Scientist: The target is the ferrous iron transporter FeoA-like domain-containing protein: MTPLSFLNEGTRARITRVTGGRSVLAKLMAIGLVPGSELKVIRNQMAGPLIVAVGDTQLALGRGLAMKILVEVE

The starting nanobody is: EVQLVESGGRLVRTGGSLRLSCAASGFTSRIYDIGWFRQAPGKEREVVAAINTRDGIPTHASFVKGRFTISRDNAKNTVYLQMNSLKPEDTAVYYCAAKALISPKTDEGRGYWGQGTQVTVSS

Co-folded model of the target and the binder:
Amino acid sequence: MTPLSFLNEGTRARITRVTGGRSVLAKLMAIGLVPGSELKVIRNQMAGPLIVAVGDTQLALGRGLAMKILVEVE
Amino acid sequence: EVQLVESGGRLVRTGGSLRLSCAASGFTSRIYDIGWFRQAPGKEREVVAAINTRDGIPTHASFVKGRFTISRDNAKNTVYLQMNSLKPEDTAVYYCAAKALISPKTDEGRGYWGQGTQVTVSS
């Protein structure tokens, strides 16, 4: 289990846990992310947003939100 | 300015133990992920373990299988990696790394790397 914010670009992973309680989970659900969602890290640079691909859609995540997402690398 | 300084890497025999330390300084935010990556020759860096400073929840890559434990000394702002049952495949440069939230309004963050410490596990 690994923080999403730490994954290398190109890594595929599945969301296993969200920290920060029900308000954070609701925020993620509103953009289509839940525990069990599969994603691929598209961009994770020293600065800027974390960009992930979920199916055919790309999502930009702020770092505060990304820090609350734990994943299993696949 | 943020600085991450690793120490503790050395030569150790298979089955041995080693503790790495990372001294962190210069953070303006108290909210960050901090942890350990490793890079063996010819391989990509891979995450080993991490801890978030807000909730203190340790995370470990599945390949460590309980052999490594991350911990944090809040008073000294130091993160440790206790490595037990070391194997030759654990030979790598171990890097301290952090991902910090620098602007809550824009949800902006920044990453930082230490210079690395060599761990060598002999047969």
């Amino acid at each position: 289990m690994t923080p999403l914010s730490f994954l290398n670009e190109g890594t595929r992973a599945r969301i296993t846990r969200v920290t920060g309680g029900r308000s954070v989970l609701a925020k993620l659900m509103a953009i289509g992310l839940v525990p069990g969602s599969e994603l691929k890290v598209i961009r994770n640079q020293m600065a800027g947003p974390l960009i992930v691909a979920v199916g055919d859609t790309q999502l930009a995540l702020g770092r505060g939100l990304a820090m609350k997402i734990l994943v299993e690398v696949e | 300015e943020v600085q991450l300084v690793e120490s503790g890497g050395r030569l150790v025999r298979t089955g041995g133990s080693l503790r790495l330390s990372c001294a962190a300084s210069g953070f303006t935010s108290r909210i960050y992920d901090i942890g350990w990556f490793r890079q063996a020759p010819g391989k990509e860096r891979e995450v080993v373990a991490a801890i978030n400073t807000r909730d203190g929840i340790p995370t470990h890559a599945s390949f460590v299988k309980g052999r490594f434990t991350i911990s944090r000394d809040n008073a000294k702002n130091t993160v440790y990696l206790q490595m037990n049952s070391l194997k030759p495949e654990d030979t790598a440069v171990y890097y301290c790394a952090a991902k910090a939230l620098i602007s809550p309004k824009t949800d902006e963050g920044r990453g930082y790397w230490g210079q690395g410490t060599q761990v060598t596990v002999s047969s």

Colleague: All structures and binding effects discussed here are computed, and none is measured.

Scientist: Numbering each chain sequentially, what happens with the binder replacements D55S in CDR2 and R110I in CDR3?

Colleague: Predicted affinity falls. D55 only grazes target T19, and R110 grazes target M46. The variant has no reliable placement on the target, and such faint contacts do not explain why. The starting design remains the parent, the design each round builds on.

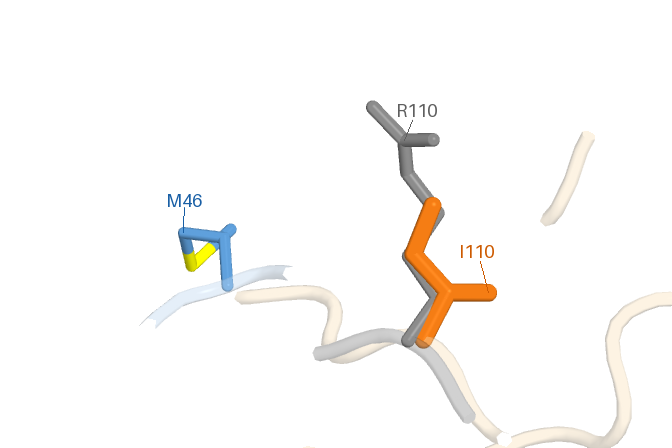
R110I near target M46, overlaid on the parent's pose, with the old side chain gray, the new one orange and the target blue. Throughout, dashed lines are the polar contacts of just the one model drawn; the text follows the consensus of the predictions, so the two can differ.

Scientist: What about D55N with K99Q in CDR3?

Colleague: Predicted binding is about the same, so the parent stays. K99 lies against target F6 and hydrogen-bonds to target N44, but its positive charge sits near target R63. Neutral Q99 hydrogen-bonds to that arginine and contacts target S5, F6 and M67, while N55 just brushes target R17. Other contacts come and go, and losses such as binder D33's hydrogen bond to target S5 may offset any benefit.

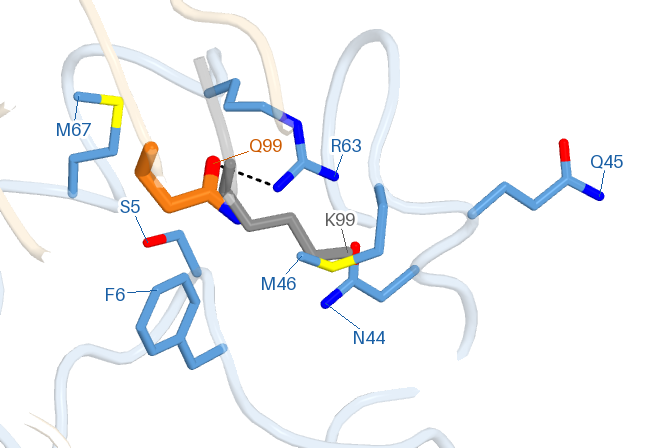
K99Q with target S5, F6, N44, R63 and M67.

Scientist: How do A50V in CDR2 and G111V in CDR3 fare?

Colleague: They score below the parent, with no dependable pose. A50 rests against target P3 and F6, and G111 shares a backbone hydrogen bond with target M46. Branched valine could crowd the first site or strain the backbone at the second.

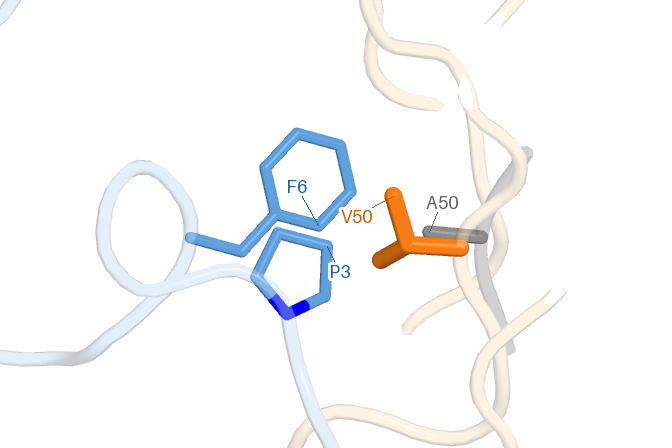
A50V on the parent's pose, beside target P3 and F6.

Scientist: And D33E in CDR1, together with D55S?

Colleague: That pair is predicted to impair binding. D33 hydrogen-bonds to target S5 and touches target F6. Glutamate keeps the charge but reaches farther, which may spoil that geometry. The variant's placement is uncertain, though, and D55S could also contribute.

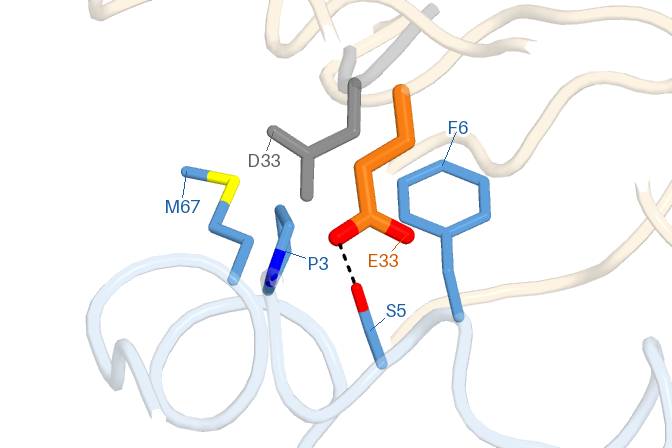
D33E among target P3, S5, F6 and M67.

Scientist: Suppose the round combines D33L with G109Y in CDR3.

Colleague: The modelled interface deteriorates, and no clear pose emerges. Leucine cannot make aspartate's side-chain hydrogen bond to target S5. G109 skims target M46, A47, G48 and R63, where a tyrosine ring may lack room. This round cannot separate the two effects.

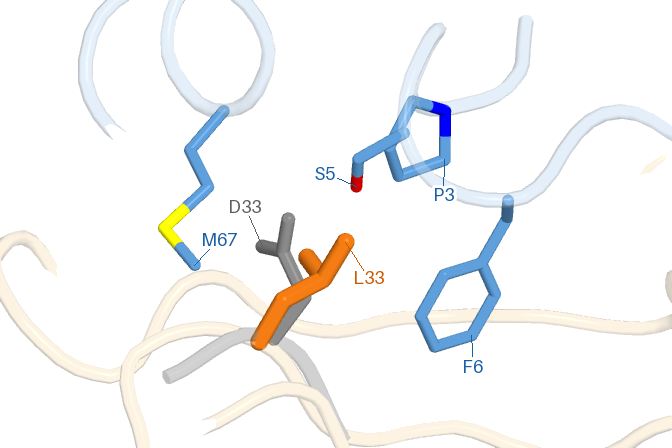
D33L on the parent's pose, with target P3, S5, F6 and M67.

Scientist: What comes of replacing two CDR3 glycines, with G109Q and G111Y?

Colleague: Predicted affinity drops. Both glycines lie by target M46, with G111 bonded to its backbone. These larger side chains may alter the loop's shape or approach, but there is no trustworthy pose to confirm it.

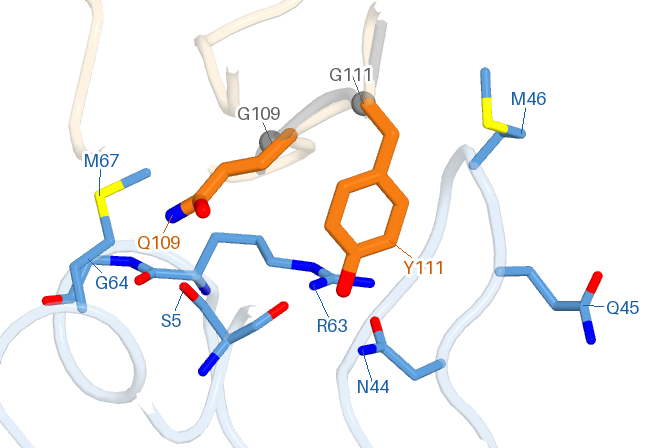
G109Q and G111Y on the parent's pose, near target N44, M46 and R63.

Scientist: How does A50V do alongside N52F, also in CDR2?

Colleague: It scores below the parent and cannot be placed with confidence. N52 hardly reaches target M67, while A50 already fits against target P3 and F6. Both variants carrying V50 lose ground, which suggests limited space there, although neither isolates it.

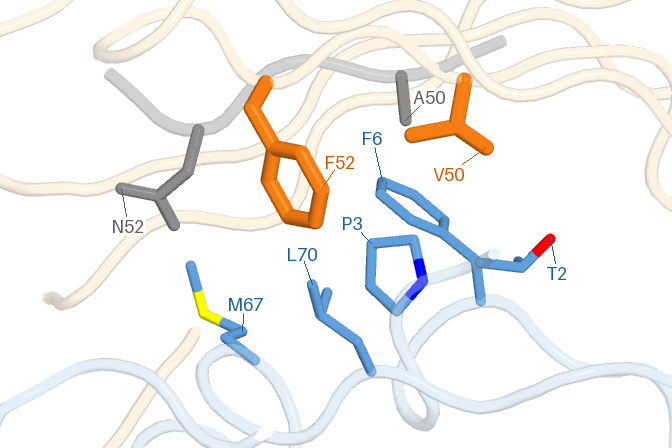
A50V and N52F with target P3, F6, M67 and L70.

Scientist: What about D33Y with L101V in CDR3?

Colleague: Binding is predicted to weaken. L101 leans on target G64 and M67, which the shorter valine may not reach. Tyrosine may be too bulky where D33 meets target S5 and F6. Both ideas are inferences, since the variant's pose is unresolved.

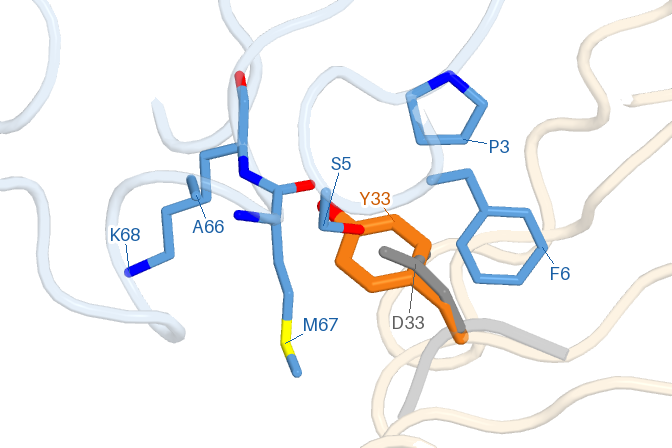
D33Y on the parent's pose, near target S5, F6 and M67.

Scientist: And I31T in CDR1 with R110K?

Colleague: Predicted affinity falls, and the variant finds no convincing position. I31 makes only glancing contact with target M67, as R110 does with target M46, so the contacts leave this unexplained.

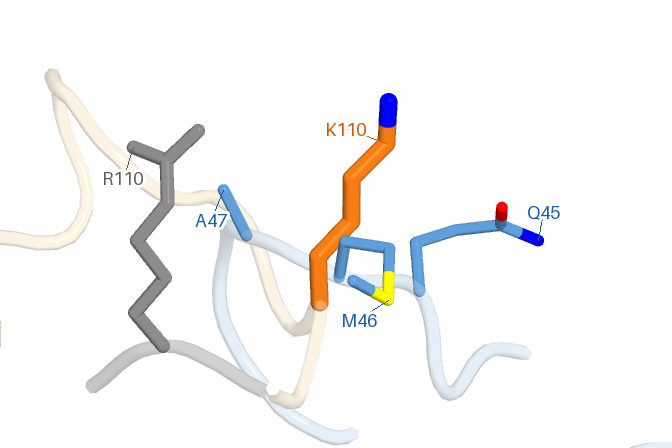
R110K on the parent's pose, beside target Q45, M46 and A47.

Scientist: What does D33L do when paired with K99E?

Colleague: Predicted affinity rises sharply, and this becomes the parent. Where lysine put a like charge near target R63, E99 forms a salt bridge with it. E99 also hydrogen-bonds to target S5, as D33 used to, and contacts target F6 and M67. L33 settles against the nonpolar target residues P3, F6 and M67.

Binder Y32 gains a hydrogen bond to target T19 and packing against target M67 and K68, while binder L101 and D107 each lose a contact with target G64. Plausibly, glutamate takes over the polar role and frees position 33 for hydrophobic packing, but neither replacement can be credited alone.

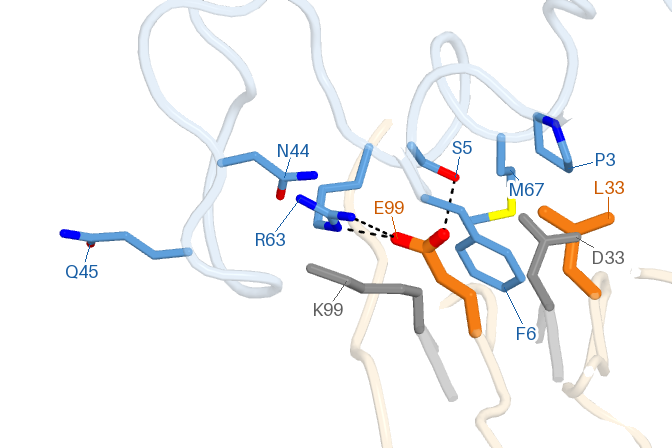
K99E and D33L with target P3, S5, F6, R63 and M67.

Scientist: From that parent, how do Y32S in CDR1 and E99N fare?

Colleague: They score far below it, without a reliable pose. Serine is probably too short to replace tyrosine against target T19, M67 and K68, and neutral asparagine cannot form the salt bridge to target R63.

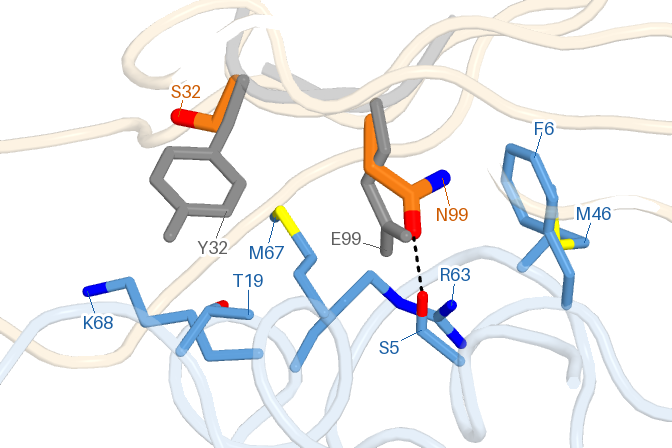
E99N and Y32S with target S5, T19, R63, M67 and K68.

Scientist: What about E99M with G109S?

Colleague: The modelled interface deteriorates badly, leaving the placement uncertain. Methionine offers packing but lacks the carboxylate that engages target S5 and R63. G109 lightly touches target R63, G64 and M67, and serine there might also restrict the loop.

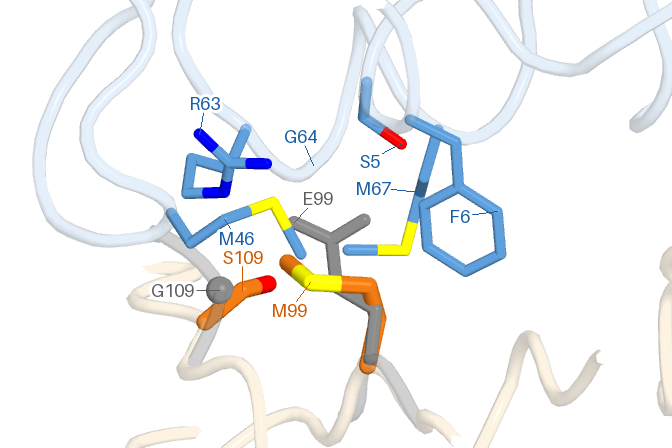
E99M and G109S on the parent's pose, near target S5, R63, G64 and M67.

Scientist: And Y32N with A50G?

Colleague: Predicted affinity falls steeply. Asparagine removes the ring that lies against target M67 and K68, and glycine removes the methyl group against target P3 and F6. Lost packing is a likely cause, though no firm pose shows it.

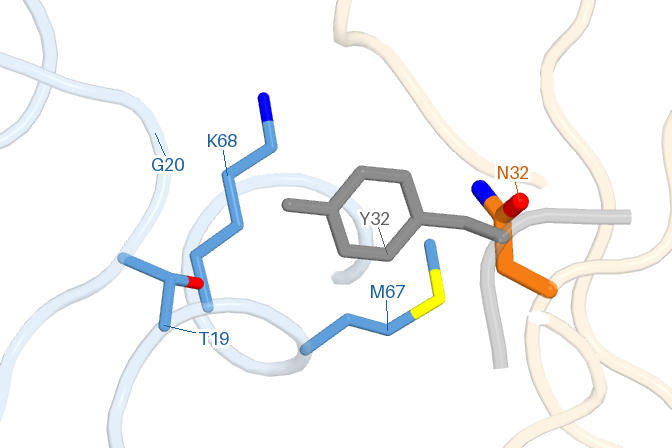
Y32N beside target T19, G20, M67 and K68.

Scientist: What happens with E99H and D107S, both in CDR3?

Colleague: They are predicted to impair binding. H99 keeps the hydrogen bond to target S5 and the packing against target F6 and M67, and S107 keeps the backbone bonds to target R63 and G64. The salt bridge to R63 is gone, however, which suggests that negative charge matters here.

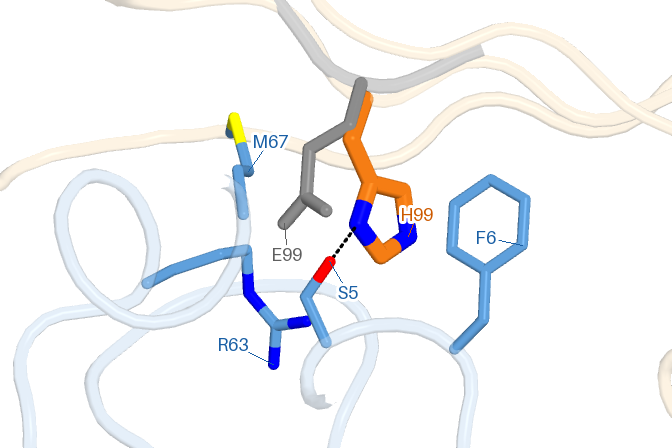
E99H with target S5, F6, R63 and M67.

Scientist: How about S103D and K105E, elsewhere in CDR3?

Colleague: The pair scores above the parent and is carried forward. Neither position holds a steady target contact before or after, so direct contacts do not explain the gain. A more negative loop may suit a target face bearing K27, R63 and K68.

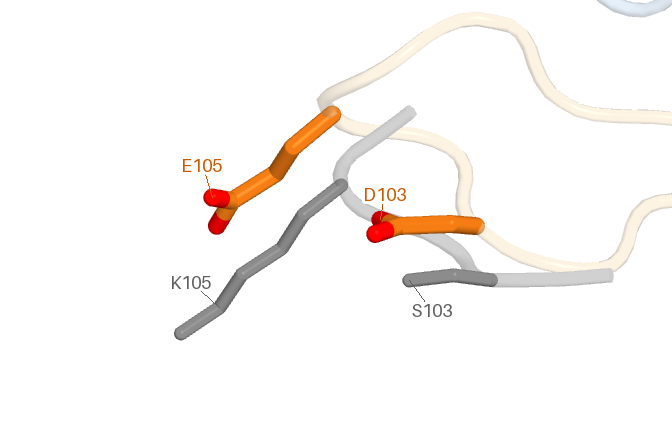
S103D and K105E, with no target residue close enough to draw.

Scientist: What does E99W do by itself?

Colleague: Predicted affinity drops a long way, and no credible pose remains. This round isolates position 99. Tryptophan gives up the salt bridge to target R63, and its large ring may not fit among target S5, F6 and M67.

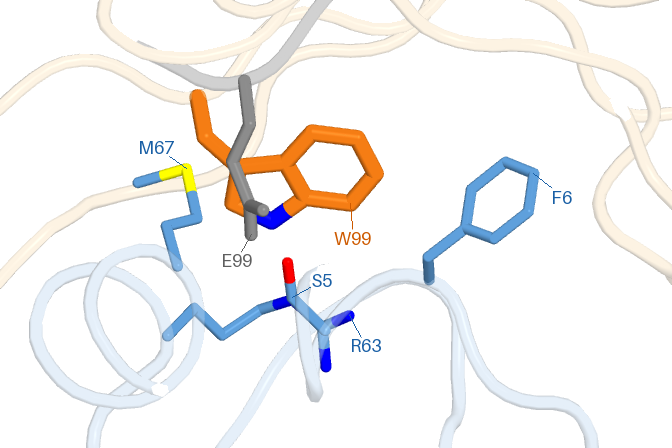
E99W among target S5, F6, R63 and M67.

Scientist: And Y32L with D107T?

Colleague: The modelled interface deteriorates greatly. L32 still touches target M67 but loses target T19 and K68. In this parent, D107 forms a salt bridge with target K27, lies against target G62, G64 and L65, and makes backbone bonds to R63 and G64. T107 retains only the bond to G64. A new hydrogen bond from binder S62 to target E72 apparently cannot compensate.

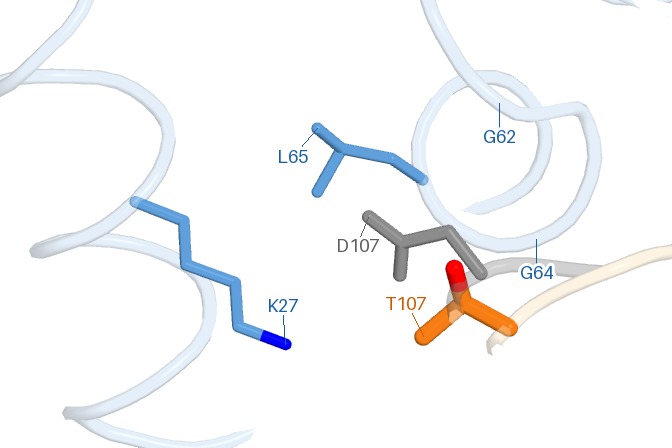
D107T with target K27, G62, G64 and L65.

Scientist: What does G111R do by itself?

Colleague: It is predicted to improve binding, and it is kept. In the parent, G111 only brushes target M46. R111 packs against target F6 and M46 and hydrogen-bonds to the backbones of target S5 and M46, while binder E99 gains packing against target R63. These gains seem to outweigh placing a positive charge near R63.

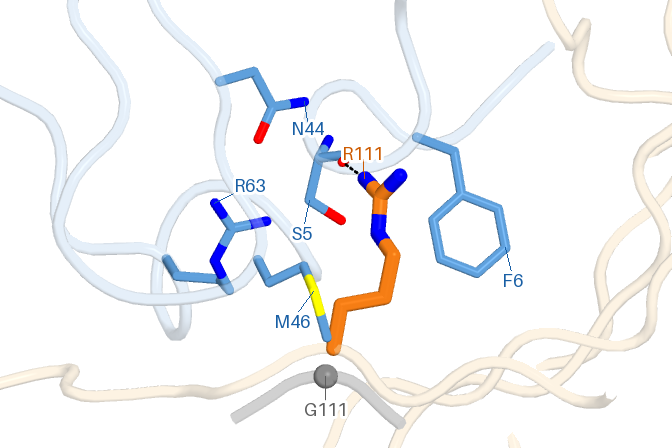
G111R with target S5, F6, N44, M46 and R63.

Scientist: Which design comes out best overall?

Colleague: The one carrying D33L, K99E, S103D, K105E and G111R. It scores far above the start, with a confidently predicted interface: EVQLVESGGRLVRTGGSLRLSCAASGFTSRIYLIGWFRQAPGKEREVVAAINTRDGIPTHASFVKGRFTISRDNAKNTVYLQMNSLKPEDTAVYYCAAEALIDPETDEGRRYWGQGTQVTVSS

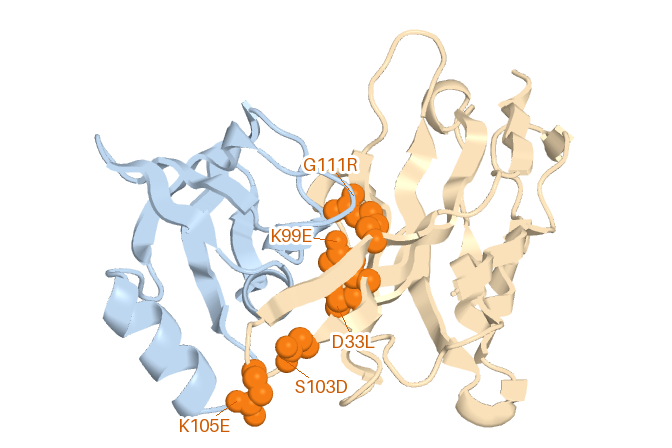
The final complex, with the target pale blue, the binder pale orange and side chains that differ from the start as orange spheres.

Scientist: So what does this target want from a binder?

Colleague: The predictions favor nonpolar cover for target F6, supplied by binder L33, A50 and framework residues F37 and V47. Binder Y32, L33 and L101 surround target M67, with the tyrosine also hydrogen-bonding to target T19. The framework adds W113 against target M46, and hydrogen bonds from E44 and R45 to target N8 and from H60 to target M1.

They also favor an acidic CDR3, with E99 pairing with target R63, D107 with target K27, and D103 and E105 possibly helping from a distance. Position 111 nevertheless suits arginine, whose long side chain can both pack and hydrogen-bond.

The predictions argue against replacing E99, shrinking Y32, changing A50 or D107, and enlarging G109. Apart from E99, those warnings rest on paired replacements and are less certain.